# A nanobody against a DUF960 family protein

Let's begin with the surface our binder covers. The target is a DUF960 family protein from Macrococcus, and the patch is a helix flanked by strands and loops, mixing greasy, polar and charged side chains.

Here is the target: MTKMKAPERYITRGIQGNLSPHLQQILFSLVDTRDNDAEKNGQKADYLSVFHIKRKDKRHIQIKMLQEQPPYNLKYMIQSIEDFKKSKVYVVREDDIDPFYIMLLPTEY

And here is the starting nanobody: EVQLVESGGGLVRAGGSLRLSCAASLRTSDYGIILMGWFRQDPGKEREFVAAINWNNGFTSYPDSVKGRFTISKDNARNAVYLQMNNLKPEDTAVYYCAVDALSRSENTLESYWGQGTQVTVSS

This is the structural model for those sequences.
């Protein structure tokens, strides 16, 4: 058995053009936190995470993270002036021998 | 609730290297770091993302302007990140800010904390 590796992270062209690298990393980090919490409870989180991103004011962004199985709905407030052009983002885990994650727009799913 | 201490800035000639350091102090166990990174800012401009590292799995992210020249790394035991800046150019001149995104698990809030900044000046 070879050395274990962290799952690869991919983004689509739609994400690259519409979401800053910093926001991309925040979303991936939230997925990792959710997955780690699920694993601690002997569970496997949903393969699909749905993010809604909403500017609340000049300095604050709300990120809402959803999954269906098991139900998960958490809101996060971020102090950020960064711009974004899309308000809904998916992160999908592809379960394989070497699992990986893809961040994409709903129109790209 | 999170305090940041930055160091390592200074003056360097074009083509040179610098290494920035930043350590985070967490005042309570309720907060967990999920992401640390660096931003930079020229006077009169908005802060520009420079690098970030995922706290759990170590994945890094960079904009094209620094990719291949800058490397971020972390030390989880010290809650610290480092930015190795190689082949520096005059356009890299800026105040560099350490940033941390930390999650309060009891409040389900993600809060960003910023250092005071360290000046990097690259001369021709």
């Amino acid at each position: 058995m070879t050395k274990m590796k962290a799952p690869e992270r991919y983004i689509t062209r739609g994400i690259q053009g519409n979401l800053s690298p910093h926001l991309q990393q925040i979303l991936f980090s939230l997925v990792d936190t959710r997955d780690n919490d699920a694993e601690k409870n002997g569970q496997k989180a949903d393969y699909l995470s749905v993010f809604h991103i909403k500017r609340k004011d000049k300095r604050h962004i709300q990120i809402k993270m959803l999954q269906e199985q098991p139900p998960y709905n958490l809101k996060y407030m971020i102090q950020s002036i960064e711009d974004f052009k899309k308000s809904k983002v998916y992160v999908v885990r592809e379960d394989d021998i070497d699992p990986f994650y893809i961040m994409l727009l709903p129109t790209e799913y | 609730e999170v305090q940041l201490v930055e160091s390592g800035g200074g003056l360097v000639r074009a083509g040179g290297s610098l290494r920035l350091s930043c350590a985070a102090s967490l005042r309570t166990s309720d907060y967990g770091i999920i992401l640390m990174g660096w931003f930079r800012q020229d006077p009169g401009k908005e802060r520009e993302f420079v690098a970030a590292i995922n706290w759990n799995n170590g994945f890094t992210s960079y904009p094209d302007s620094v990719k291949g020249r800058f490397t971020i790394s972390k030390d989880n035991a010290r809650n610290a990140v480092y930015l190795q800046m190689n082949n520096l150019k005059p356009e890299d001149t800026a105040v560099y800010y350490c940033a941390v995104d930390a999650l309060s698990r009891s409040e389900n809030t993600l809060e960003s904390y910023w250092g005071q900044g360290t000046q990097v000046t690259v001369s021709s």

Every complex we discuss is a computed model, so both contacts and binding outcomes are predictions, not measurements. Residues are numbered sequentially along each chain, without an antibody scheme. Each step mutates the best design so far, which we call the baseline.

## The middle of the helix

Our first step takes Ala52 to Arg, Asn57 to Val and Arg105 to Gln. In silico, affinity is about on par with the baseline, which stays. Arg52 hydrogen-bonds to target Gln25 and Ser29, but the other mutations give up a hydrogen bond to target Asp32 and a salt bridge to target Asp37. The pose shifts, and gains and losses may cancel.

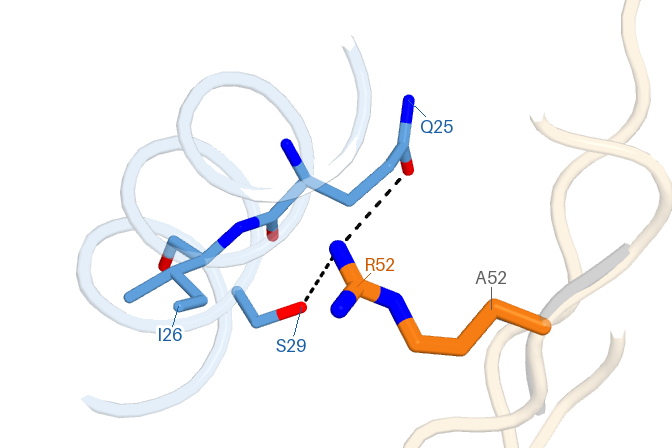
Ala52 to Arg, with the old binder laid onto the new pose: old side chain gray, new one orange, and target Gln25, Ile26 and Ser29 blue. Here and below, any dashes link polar atoms that lie close in one sampled model; the description keeps to bonds found in a majority of the models.

Next, Leu35 to Ile with Asp101 to Tyr gives a large predicted gain in affinity. Ile35 keeps target Gln25 and Ile26 and also reaches Ser29. Tyr101 preserves the hydrogen bond to target His22 and now lies against that residue too. Fuller packing along the helix may explain the gain, though we can't divide the credit. Both mutations carry forward.

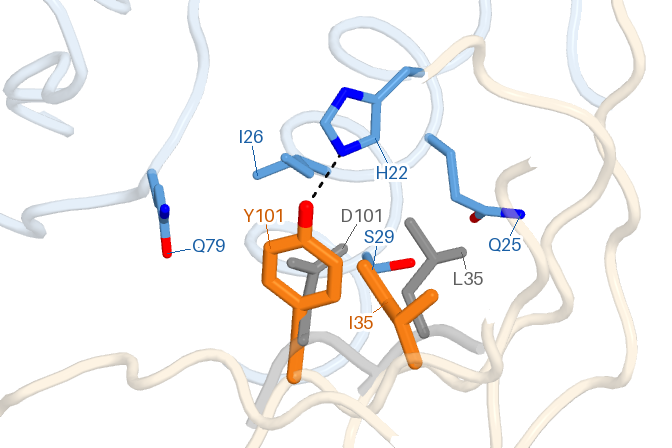
Leu35 to Ile and Asp101 to Tyr, with target His22, Gln25, Ile26 and Ser29.

## CDR2 and its neighbors

Introducing Asn57 to Glu and Phe59 to Asn is expected to lower binding sharply. Where Asn57 hydrogen-bonds to target Asp32, Glu57 brings two negative charges together. Asn59 loses the ring's packing against target Gln25 and Phe28. Either could be costly, and we keep neither.

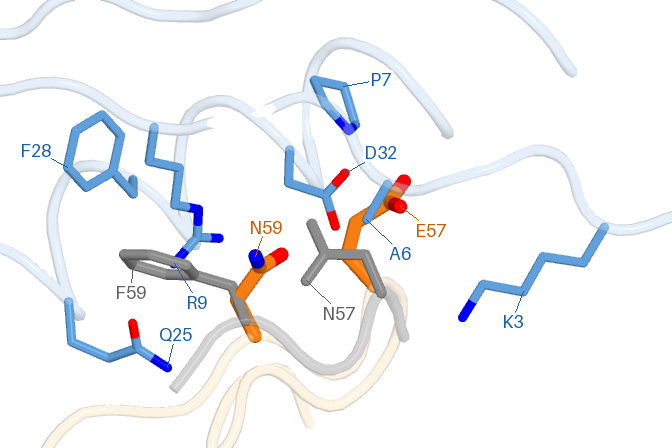
Asn57 to Glu and Phe59 to Asn, with target Arg9, Gln25, Phe28 and Asp32.

Ser61 to Met with Asn108 to Ser yields a binder predicted to grip less firmly, so the baseline stands. Met61 trades a hydrogen bond to target Gln25 for packing against Pro21, Gln24 and Gln25, while the shorter Ser108 only grazes target Leu74. The added packing apparently doesn't cover the losses.

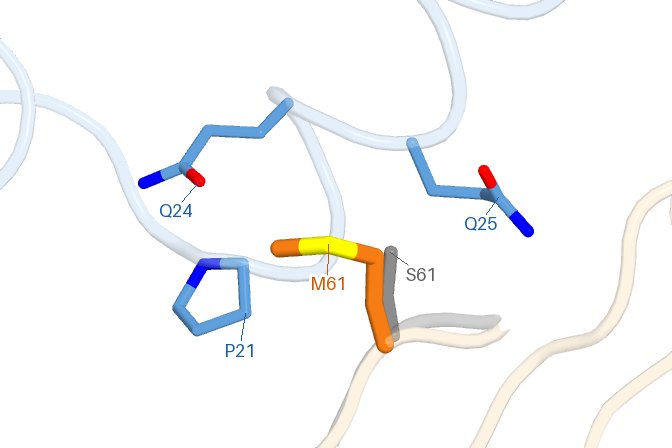
Ser61 to Met, with target Pro21, Gln24 and Gln25.

Now Ser61 to Phe and Leu103 to Ile: in the model, this seems to hurt binding badly. In the baseline, Ser61 hydrogen-bonds to target Gln25 and Leu103 rests on target Tyr76. The variant can't be placed reliably, so crowding by the new ring is only a guess. We discard it.

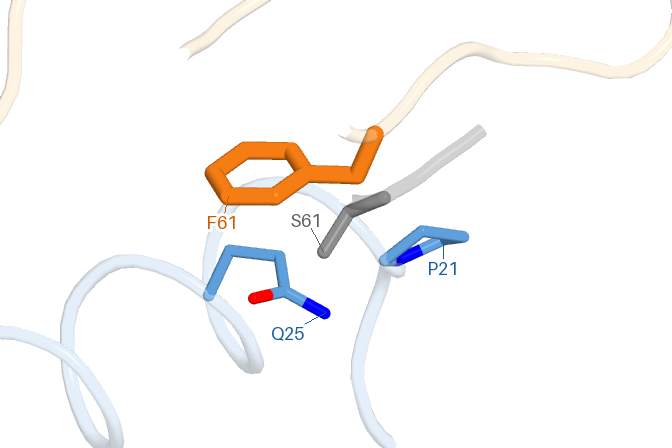
Ser61 to Phe, with target Pro21 and Gln25.

For Ala52 to Phe with Ser61 to Arg, the prediction is strongly unfavorable, and both are dropped. Two small residues beside target Gln25 become bulky. Space may be short there, but we have no trustworthy pose to check.

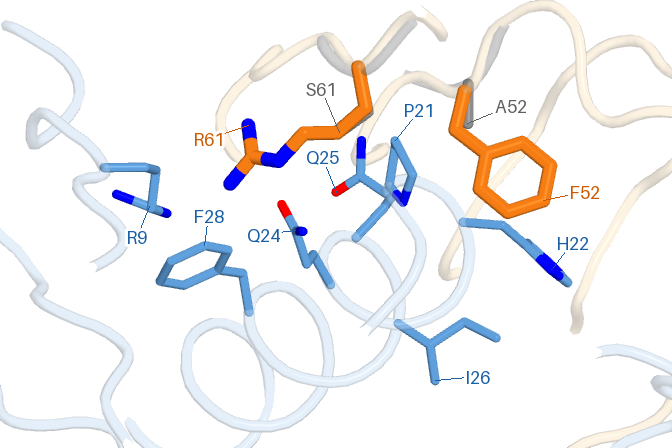
Ala52 to Phe and Ser61 to Arg, laid onto the earlier pose, with target Pro21, Gln25 and Phe28.

With Ile53 to Asp, Phe59 to Leu and Leu110 to Val, computed affinity falls far below the baseline, which we retain. The new contacts are uncertain. Smaller side chains might weaken the packing of position 59 on target Arg9, Gln25 and Phe28, and of position 110 on target Tyr76 and Ile78.

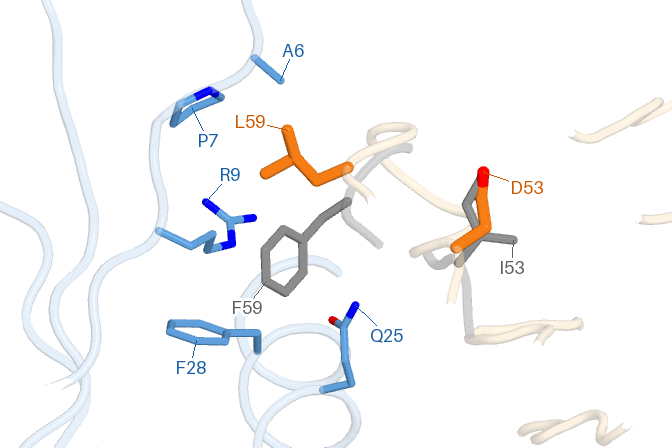
Ile53 to Asp and Phe59 to Leu, with target Arg9, Gln25 and Phe28.

Ile53 to Thr with Asn57 to His shows essentially no change in predicted affinity. Position 53 still only brushes target Gln25. His57 keeps the hydrogen bond to target Asp32 and adds contact with Ala6, so it looks like a workable substitute, but the baseline stays.

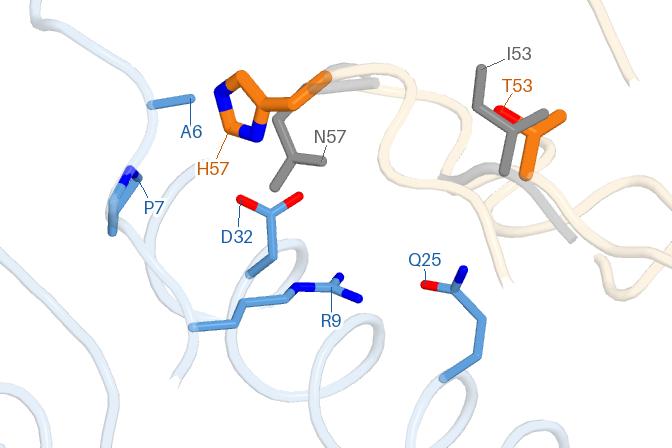
Ile53 to Thr and Asn57 to His, with target Ala6, Gln25 and Asp32.

Introducing Ala52 to Tyr and Asn54 to Tyr is predicted to lower binding greatly, and neither is kept. No dependable pose emerges. We remove the amide that hydrogen-bonds to target Ser29, and two large rings may fit poorly against the helix.

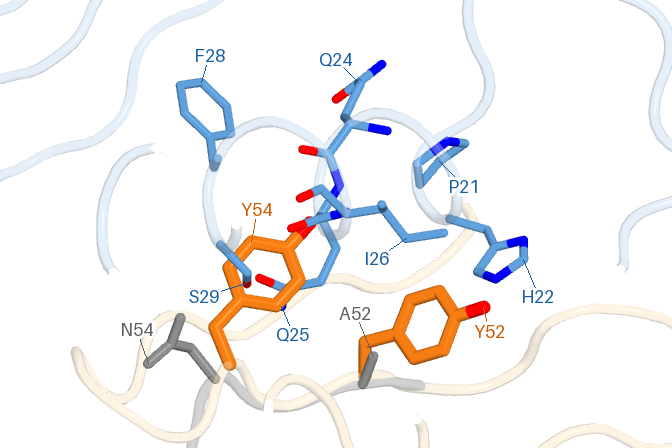
Ala52 to Tyr and Asn54 to Tyr, laid onto the earlier pose, with target Gln25, Phe28 and Ser29.

## CDR1 and CDR3 along the helix

Ile33 to Phe with Thr60 to Ala yields a binder predicted to grip more firmly. Ile33 has no stable partner, whereas Phe33 lies on target Ser29 and Leu30, and the backbone of binder Gly32 gains a hydrogen bond to target Thr33. Tyr101 loses its hydrogen bond to target His22. Position 60 hardly meets the target either way, so the ring is the likelier contributor, though it isn't tested alone. Both mutations join the baseline.

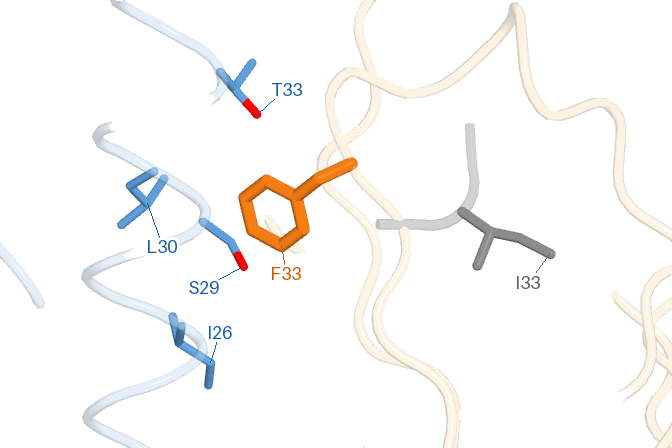
Ile33 to Phe, the old binder laid onto the new pose, with target Ser29, Leu30 and Thr33.

Take Ile35 to Lys and Ser61 to Met: modeled binding seems to suffer severely, and we leave both behind. Without a reliable pose, we can only infer that a charge sits badly against greasy target Ile26. Serine's hydroxyl, the partner of target Gln25, also goes.

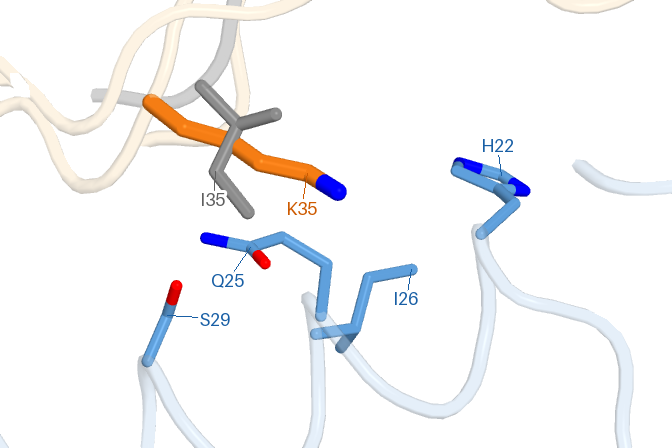
Ile35 to Lys, with target His22, Gln25, Ile26 and Ser29.

Phe33 to Asp with Arg105 to Lys is computed to be highly unfavorable, so the baseline holds. The variant's placement is unresolved. Aspartate removes the ring covering target Ser29 and Leu30, and lysine, though still positive, may not reproduce arginine's salt bridge to target Asp37.

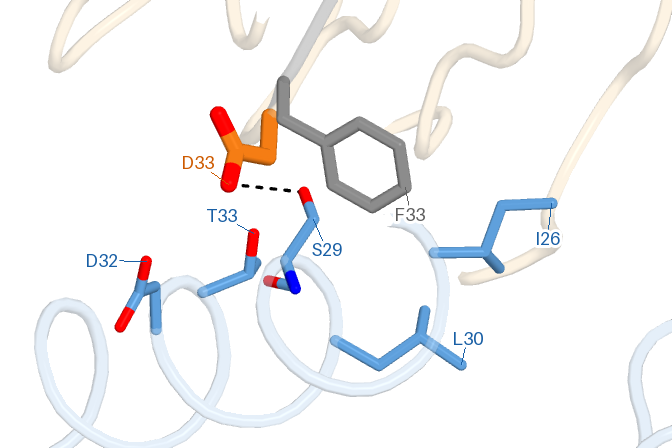
Phe33 to Asp, with target Ser29, Leu30 and Asp32.

With Ile34 to Val, Trp55 to Leu and Tyr101 to Glu, affinity improves over the baseline in silico. Glu101 stays against target His22 and hydrogen-bonds to it, giving up tyrosine's bond to the backbone of target Gln79. A carboxylate is a natural partner for histidine, but the starting Asp101 makes that bond too. Positions 34 and 55 make no lasting contact before or after, so the contacts explain this only partly. All three carry forward.

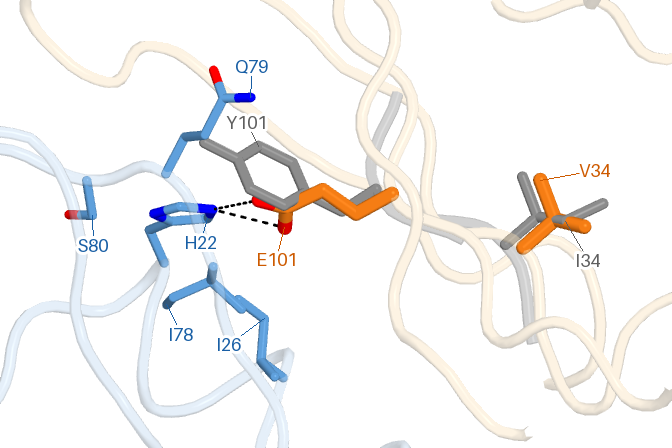
Tyr101 to Glu and Ile34 to Val, with target His22, Ile26 and Gln79.

## Around the target's aspartates and N-terminal segment

Phe33 to Ile with Asn54 to Gln gives a predicted loss in affinity, and isn't adopted. Gln54 keeps the hydrogen bond to target Ser29 and adds others to Arg9 and Asp32. But Ile33 lets go of the helix, and bonds to target Thr33 and His22 disappear. The new polar contacts apparently can't compensate.

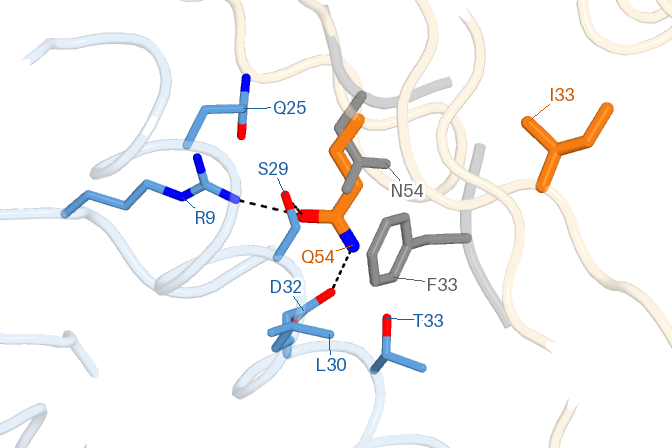
Phe33 to Ile and Asn54 to Gln, with target Arg9, Ser29, Leu30 and Asp32.

Introducing Phe33 to Gly, Asn57 to His and Leu110 to Asn is expected to cut binding steeply. His57 still bonds to target Asp32, as it does in the earlier neutral step. Suspicion therefore falls on Gly33, which leaves target Leu30 uncovered, and Asn110, which loses target Tyr76 while gaining a bond to the Gln79 backbone. We keep the baseline.

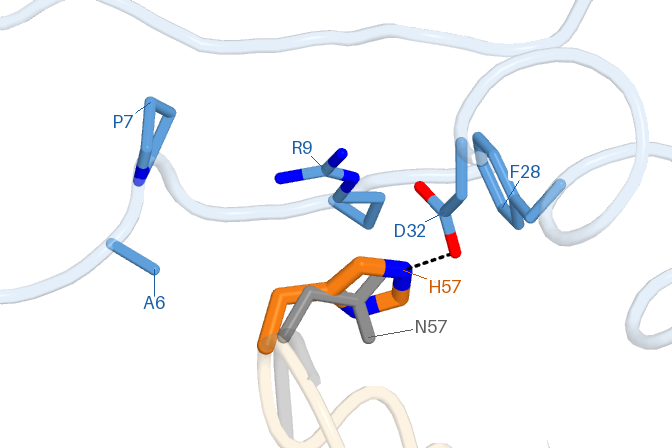
Asn57 to His, the old binder laid onto the new pose, with target Ala6, Arg9 and Asp32.

Phe33 to Asn, Asn57 to Arg and Ser61 to Thr yield a binder modeled to grip far less firmly, so none stays. Notice how attractive the contacts look: Asn33 hydrogen-bonds to target Ser29, Asp32 and Thr33, and Arg57 forms a salt bridge with target Asp32. Yet the ring at 33 is gone, as is position 61's bond to target Gln25. Polar groups must shed water to pair up, which may limit their benefit.

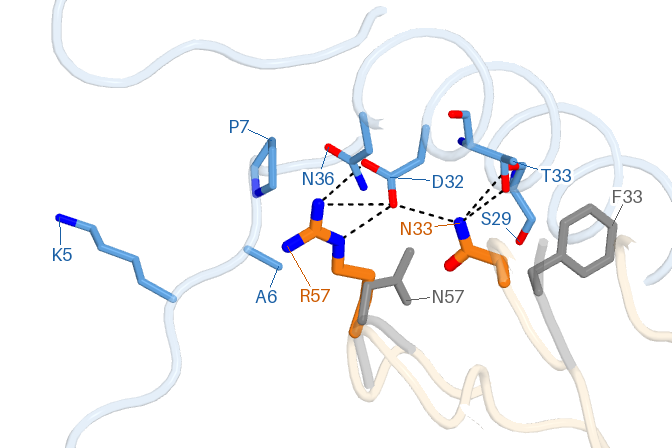
Phe33 to Asn and Asn57 to Arg, with target Ser29, Asp32, Thr33 and Asn36.

For Phe59 to Glu with Arg105 to Lys, the prediction is very unfavorable, and the baseline remains. There is no credible pose to inspect. Glutamate might seem a match for target Arg9, but it removes the ring lying on target Ala6, Pro7 and Arg9. Lysine may also disturb the bridge to target Asp37.

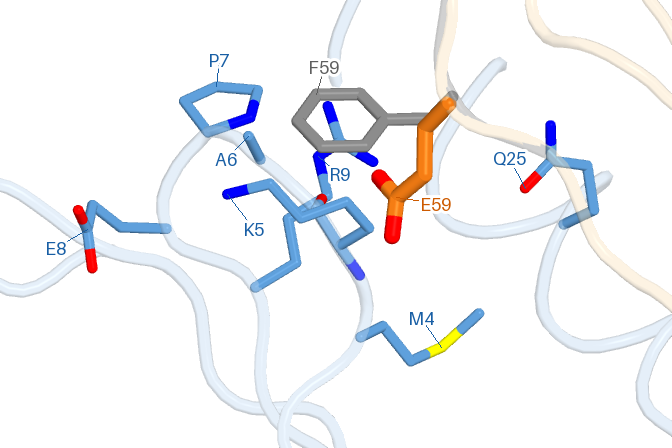
Phe59 to Glu, with target Ala6, Pro7 and Arg9.

## The whole interface

The best design, predicted to bind far better than the start, carries Ile33 to Phe, Ile34 to Val, Leu35 to Ile, Trp55 to Leu, Thr60 to Ala and Asp101 to Glu, by way of Tyr. Its interface is modeled with confidence.

Here is its sequence: EVQLVESGGGLVRAGGSLRLSCAASLRTSDYGFVIMGWFRQDPGKEREFVAAINLNNGFASYPDSVKGRFTISKDNARNAVYLQMNNLKPEDTAVYYCAVEALSRSENTLESYWGQGTQVTVSS

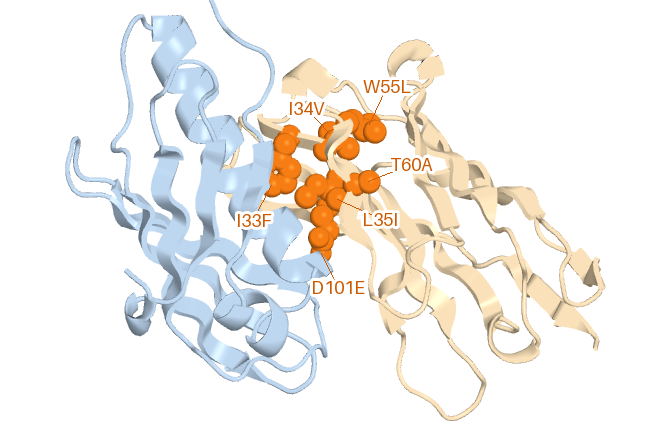
The final complex, target pale blue and binder pale orange, with side chains that differ from the start as orange spheres.

So what does this target want? Along its helix, the predictions favor hydrophobic cover: an aromatic ring at binder position 33 over target Ser29 and Leu30, and isoleucine at 35 over target Gln25 and Ile26. At 101 they favor a side chain long enough to pack against target His22, with glutamate in the best design. Framework Phe39 and Phe49 meet that same histidine.

On either side, the favored designs keep Phe59 on the target's N-terminal segment, Leu103 and Leu110 on target Tyr76, and Arg105 paired with target Asp37. Modest polar side chains at 54, 57 and 61 supply hydrogen bonds to target Ser29, Asp32 and Gln25, respectively.

Because the mutations come in groups, our warnings are inferences. The predictions argue against losing the rings at 33 or 59, enlarging Ser61, and placing aromatics at 52, a charge at 35 or an acid at 57. They also suggest that extra hydrogen bonds are a poor trade for a well-seated ring.